The binder covers a patch of strands and loops on FlgD, the flagellar basal-body rod modification protein of Gemmobacter megaterium. Prolines and aliphatic side chains make up much of this surface, with serines and threonines around them. The structures and outcomes described here all come from computation, and none has been measured in the laboratory.

The target sequence is: MEQQIRTNDHLSGLSAQLGLTTMSQLSGWIGMEARISGPARFDGTPITLSPNPPALADSAQLIVRDSTGNEVQRLPVAITASEIAWPGTDSTGTPLPDGVYSFYLESHSAGSSLGLQEMEHYAIVREAQGNGAGGVRLVFDGGLSTDATVATALRKPPQL

The starting design, a 74-residue minibinder, is: SLEKELIALQNGLKFYETQMALTMKLILAGNPKESAKLVAEYLILFKWYENLFKAFKKTFKKYEKEYKKSKKKQ

Computed backbone of the complex, before any changes:
Amino acid sequence: MEQQIRTNDHLSGLSAQLGLTTMSQLSGWIGMEARISGPARFDGTPITLSPNPPALADSAQLIVRDSTGNEVQRLPVAITASEIAWPGTDSTGTPLPDGVYSFYLESHSAGSSLGLQEMEHYAIVREAQGNGAGGVRLVFDGGLSTDATVATALRKPPQL
Amino acid sequence: SLEKELIALQNGLKFYETQMALTMKLILAGNPKESAKLVAEYLILFKWYENLFKAFKKTFKKYEKEYKKSKKKQ
């Protein structure tokens, strides 16, 4: 019992120290763009989307849903686009409201839908929050946050 | 502001121009089975581009008018 308790205390200390090491490595992410899935905050600045269409796709549409899940926009996009700078404007040029949106790609092959896939997007990391147990949350510009393990890429934002 | 409206319109114009160029490249690559859908998509993008271009011209005229008025007050 006493040795089990001492071993558990040492393991807890090591876990906390590993969490601090993870935070030290992730502090370099502050100010970088992380590629993540999930909702994104639109504030009038274009959001860079990262499509990943199925190999059989010959056409695709970008579907934008608002925070209540309603489809607010559907735009043709080329299946060869490696990134999409979503402008956040409607067909009259009016910006959509400042808010939270989700992005999906509906792909087609020979006129048949291949279904919807959630698109990843780039967001600027503002803060990394440790939880003391080795987990880290990333907080982005606009206040949204996610588990750091959701990030699939990291890059320097465009300068100038 | 009119400047923010012009920037938003420019962002939209850039998006439609890019998608139109990529879609035309696919049309010209010559897969007849997909041509009709790609042509329909190009025409949708083109119509929206035209709408934004008209809006940009109208807004730019307003911006020029207000800029000239503010220069004269100096």

Two binder helices meet the target. The first carries A8, L9, N11, F15, Q19 and L22, and runs from the target's P95 and G93, past P87 and V77, to A78 and A81. The second places K37 near the target's S59, then E41, I44, L45 and W48 around P76, and L52 against the loop from S91 to G93. Each mutant makes one swap in the current lead, the best design so far, and is compared with it.

With L45V, predicted affinity decreases. The second-helix leucine rests on the target's P76, which the shorter valine only grazes. Binder F15, K37 and I44 also lose contact with V77, H108 and P76 respectively, suggesting that leucine's reach helps seat the wider interface.

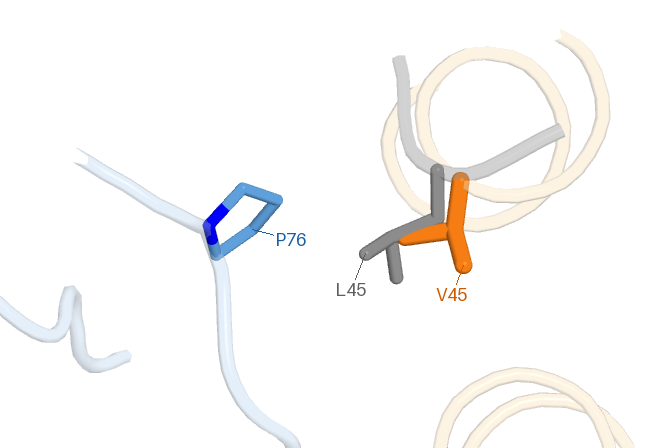
L45V beside the target's P76, with the old side chain in gray, the new one in orange and target residues in blue. Only one of the repeated predictions is pictured each time, with dashes for its possible hydrogen bonds; only those that persist from model to model count as bonds in the text.

L52M lowers predicted affinity. Leucine lies against the target's S91, T92 and G93, whereas methionine keeps S91 and G93 but lets go of T92. A longer, more flexible chain may fit this loop less snugly.

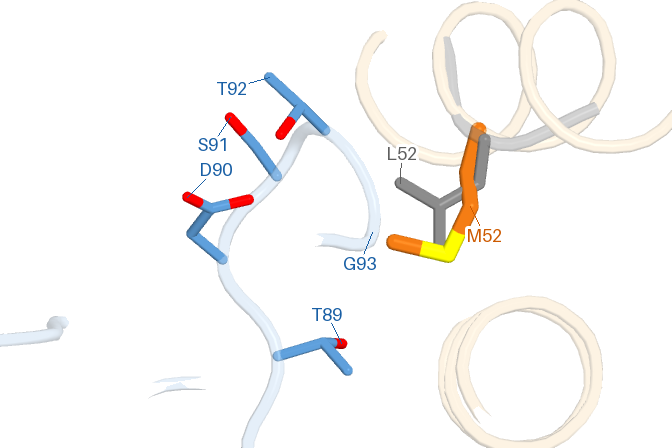
L52M beside the target loop from T89 to G93.

Predicted affinity decreases sharply with N11V. The first-helix asparagine sits against the target's P46 and P87, and with valine the model finds no reliable binding arrangement. Valine is greasier, but its branch next to the backbone may be awkward between these prolines.

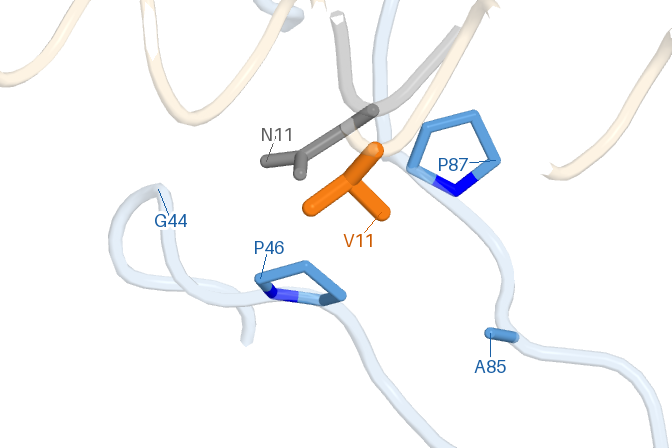
N11V with target residues G44, P46, A85 and P87.

W48Q brings a large decrease in predicted affinity. Tryptophan spreads its rings across the target's L75, P76 and S91, while the glutamine mutant cannot be placed on the target with confidence. A smaller, polar side chain probably cannot replace that broad nonpolar face.

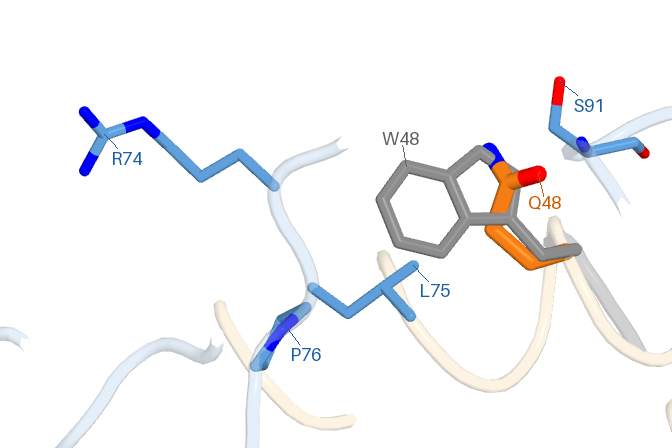
W48Q, laid onto the earlier design's pose, with target residues R74, L75, P76 and S91.

For G12A, predicted affinity falls steeply. This first-helix glycine only brushes the target's P87 and T89, yet adding a methyl group leaves no dependable model of the complex. Alanine usually stabilizes a helix, so the likely problem is a lack of room where the two proteins approach.

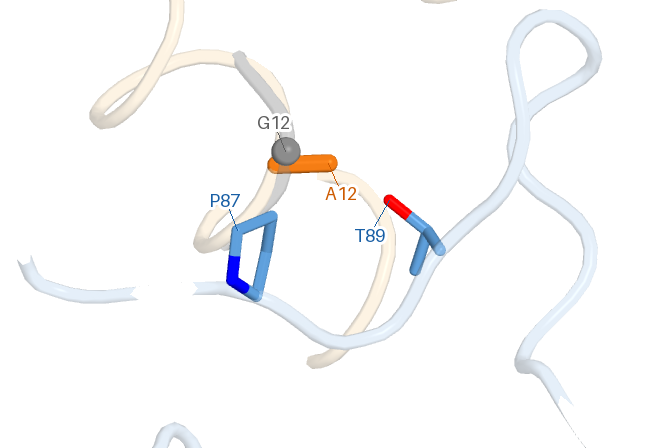
G12A, laid onto the earlier design's pose, with the target's P87 and T89.

With K37Q, predicted affinity increases. Lysine lies against the target's S59 and H108, while glutamine gives up H108 and forms a hydrogen bond to S59. A neutral amide appears to suit this polar spot better than a long, charged chain. The mutant becomes the current lead.

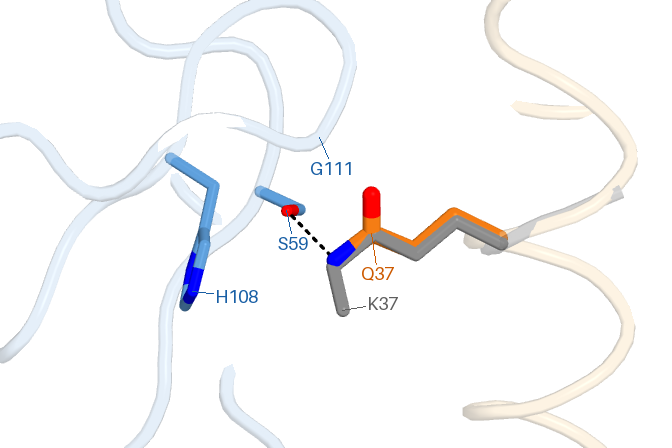
K37Q with target residues S59, H108 and G111.

W48R decreases predicted affinity. In the current lead, tryptophan's firm contact is with the target's S91, whereas arginine merely skims R74, L75 and S91. The binder shifts, and its L9 leaves the target's G93. As with glutamine, losing the aromatic surface is a plausible cause, and a positive charge near R74 may add to the cost.

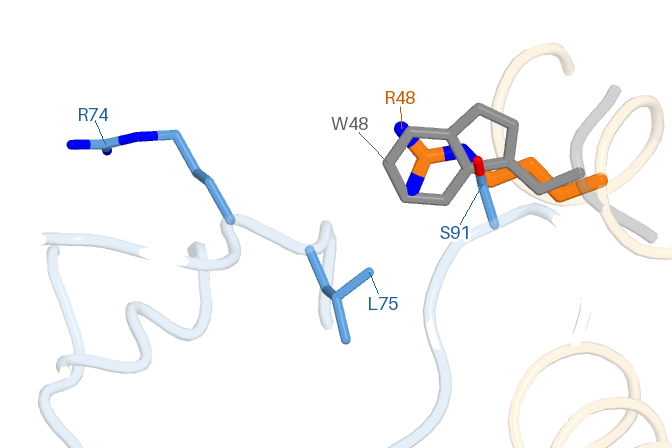
W48R with target residues R74, L75 and S91.

Predicted affinity increases with L52V. Valine gives up leucine's contact with the target's S91 but holds T92 and G93, and binder W48 regains its contact with P76. Taken with the methionine result, this suggests that a compact side chain lets the helix settle better against the loop. The current lead now carries K37Q + L52V.

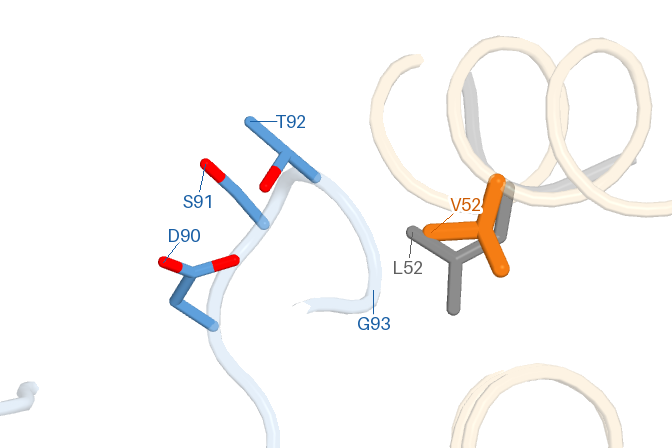
L52V beside the target loop from D90 to G93.

A8T causes a large drop in predicted affinity. Threonine touches the target's P95 just as alanine does, but the surroundings rearrange. Binder K4 gains a hydrogen bond to the D43 backbone and a salt bridge to D98, and binder Y16 reaches L75. Meanwhile, binder L9, F15 and V52 lose G93, V77 and T92 respectively. The extra bulk may nudge the first helix out of place, at a cost the new contacts do not repay.

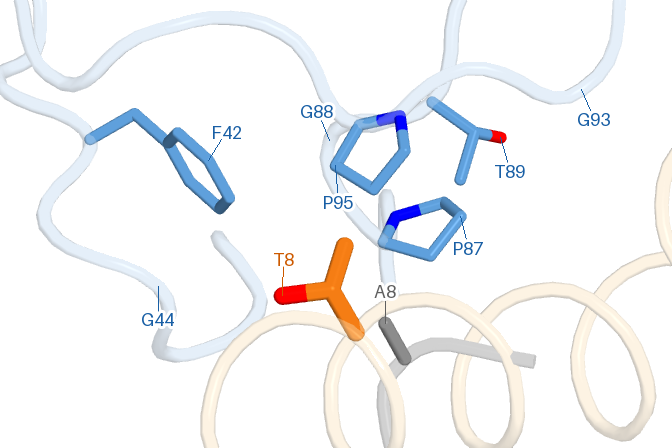
A8T with target residues including G44, P87, T89, G93 and P95.

With A55S, predicted affinity decreases markedly. Alanine and serine at this second-helix position both make only glancing contact with the target's T92, so the contacts do not explain the result. Serine's weaker preference for helices is one possibility.

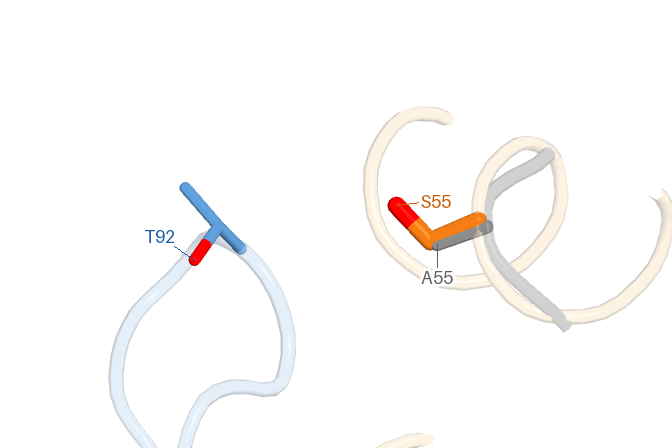
A55S beside the target's T92.

Predicted affinity goes down with L26A. The first-helix leucine lightly touches the target's A78, I79 and T80, while alanine makes no lasting contact. Even loose nonpolar cover at the edge of the site seems to contribute.

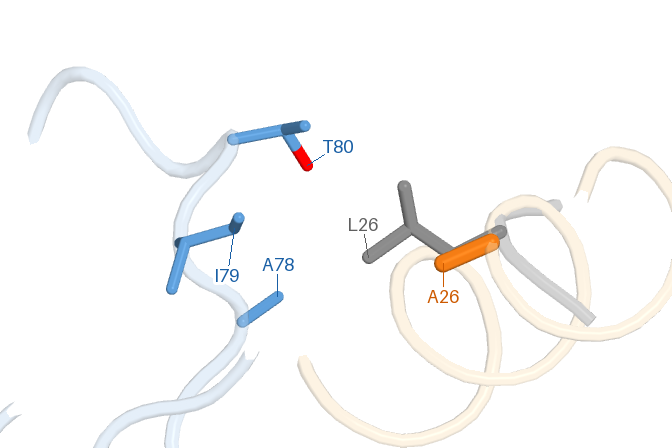
L26A with target residues A78, I79 and T80.

L9G produces a steep decrease in predicted affinity. Leucine covers the target's G93, where the absence of a side chain leaves the backbone accessible. Glycine loses this contact, and binder F15 comes away from V77. Both the missing packing and a more flexible first helix could be responsible.

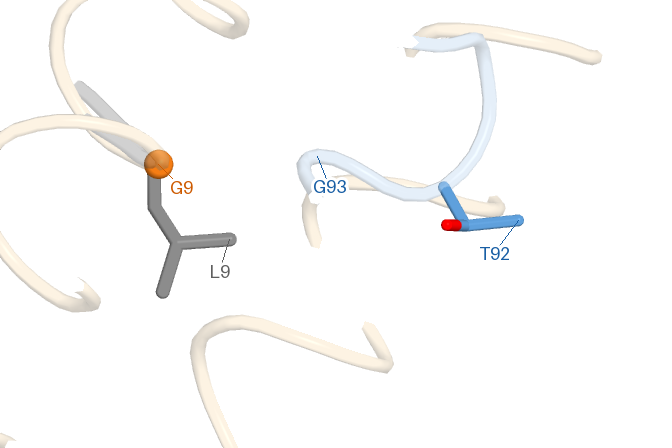
L9G beside the target's T92 and G93.

For L45I, the decrease in predicted affinity is large. Isoleucine still rests on the target's P76, and binder L26 gains T80, but binder A8, N11 and F15 lose P95, P87 and V77 respectively. Isoleucine and valine both branch next to the backbone, and both break the F15 contact with V77. Leucine's shape therefore seems to matter beyond its size.

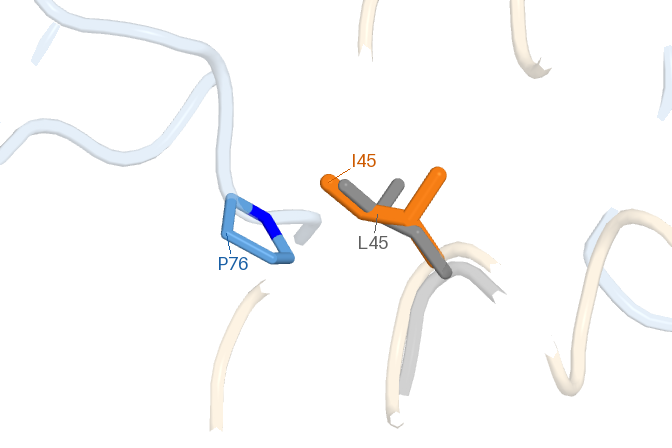
L45I beside the target's P76.

L22F leads to lower predicted affinity. Leucine and phenylalanine both lie against the target's A78 and A81, so the contacts offer no clear reason. The rigid ring may simply fit less well over these small residues.

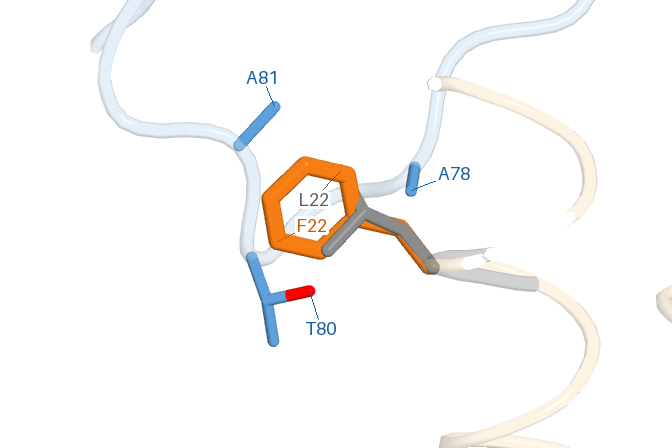
L22F with target residues A78, T80 and A81.

With Q37F, predicted affinity decreases. In the current lead, glutamine now only brushes the target's S59, and phenylalanine presses against it more fully. The ring cannot offer the hydrogen bond seen earlier, however, and the results at this position point to a preference for a neutral polar group.

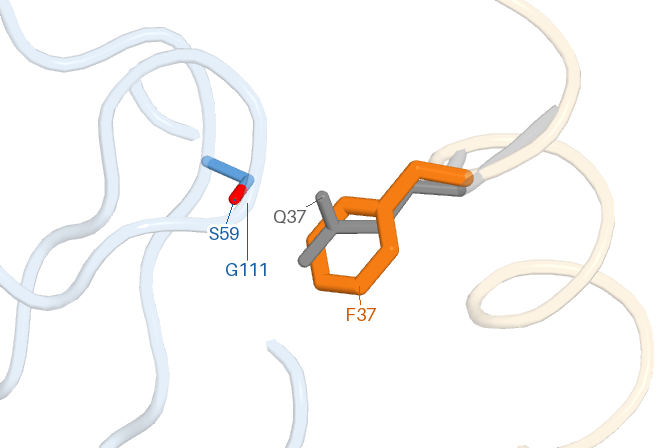
Q37F with the target's S59 and G111.

Predicted affinity drops sharply with Q19L. The first-helix glutamine leans on the target's V77 and hydrogen-bonds to the backbone of A78, while the leucine mutant yields no trustworthy bound structure. Leucine cannot make that bond, which probably helps fix the helix in position.

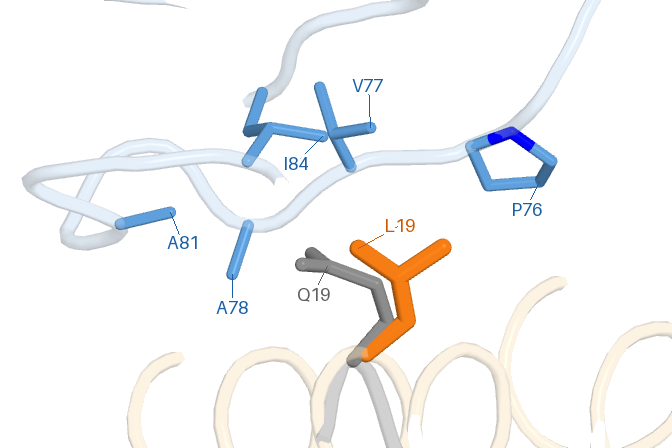
Q19L, laid onto the earlier design's pose, with target residues P76, V77, A78, A81 and I84.

F56Y greatly decreases predicted affinity. The second-helix phenylalanine has no persistent contact with the target. With tyrosine, the binder is modelled in a different position, where the new residue hydrogen-bonds to the target's N8 and lies against its N8 and L11. These contacts belong to a less favorable arrangement and do not reveal why the original one is lost.

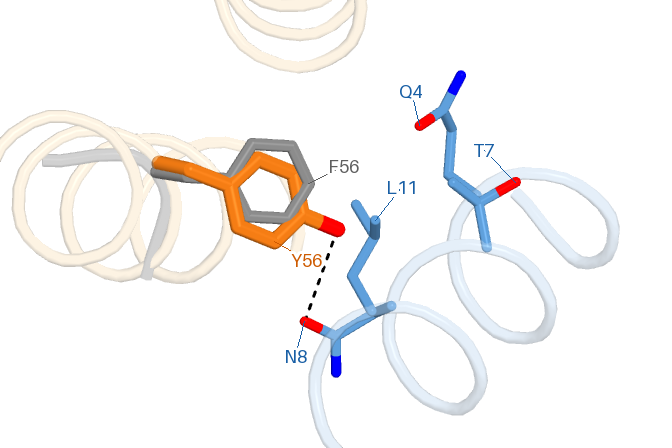
F56Y, with the old binder laid onto the new pose, beside target residues Q4, T7, N8 and L11.

L38Q results in a decrease in predicted affinity. The second-helix leucine only just reaches the target's D58, while glutamine forms a hydrogen bond to its backbone. An exposed hydrogen bond competes with water and may be worth less than leucine's contribution to the binder's own packing.

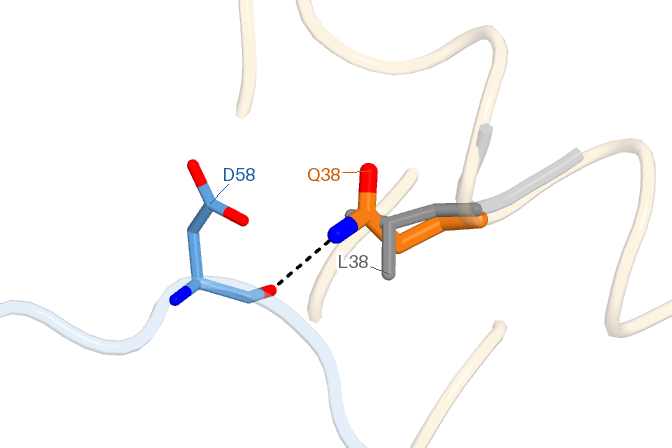
L38Q beside the target's D58.

The best design overall is K37Q + L52V. Its predicted affinity is much higher than that of the starting design, and its interface is modelled with confidence.

Its sequence is: SLEKELIALQNGLKFYETQMALTMKLILAGNPKESAQLVAEYLILFKWYENVFKAFKKTFKKYEKEYKKSKKKQ

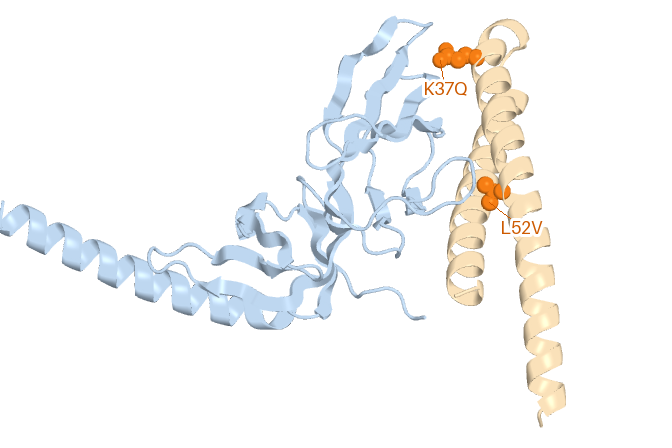
The final complex, with the target in pale blue, the binder in pale orange and the side chains changed by K37Q + L52V as orange spheres.

Against this target, the predictions favor a close, mostly nonpolar fit along both binder helices. On the first, they favor small residues where the target comes near, with A8 at its P95 and G12 by its P87 and T89. Binder L9 covers the target's G93, N11 fits against P46 and P87, and Q19 supplies a hydrogen bond to the A78 backbone. Leucines at binder positions 22 and 26 suit the stretch from A78 to A81. Binder F15 spans the target's L75, V77, I84 and P87. It is never swapped, but its contact with V77 disappears in several mutants with lower predicted affinity.

On the second helix, the predictions favor leucine at 45 and a broad aromatic tryptophan at 48, which join the untested E41 around the target's P76. Position 52 does best with a compact valine against the target's T92 and G93, and position 37 with a neutral amide near S59.

The predictions disfavor added bulk at binder positions 8, 12 and 22, branching next to the backbone at 11 and 45, polar replacements at 48, and loss of the amide at 19. They also favor leaving binder L38, A55 and F56 unchanged, even though these residues have little or no contact with the target. A new hydrogen bond or salt bridge is not enough to raise predicted affinity, especially when the surrounding packing is lost.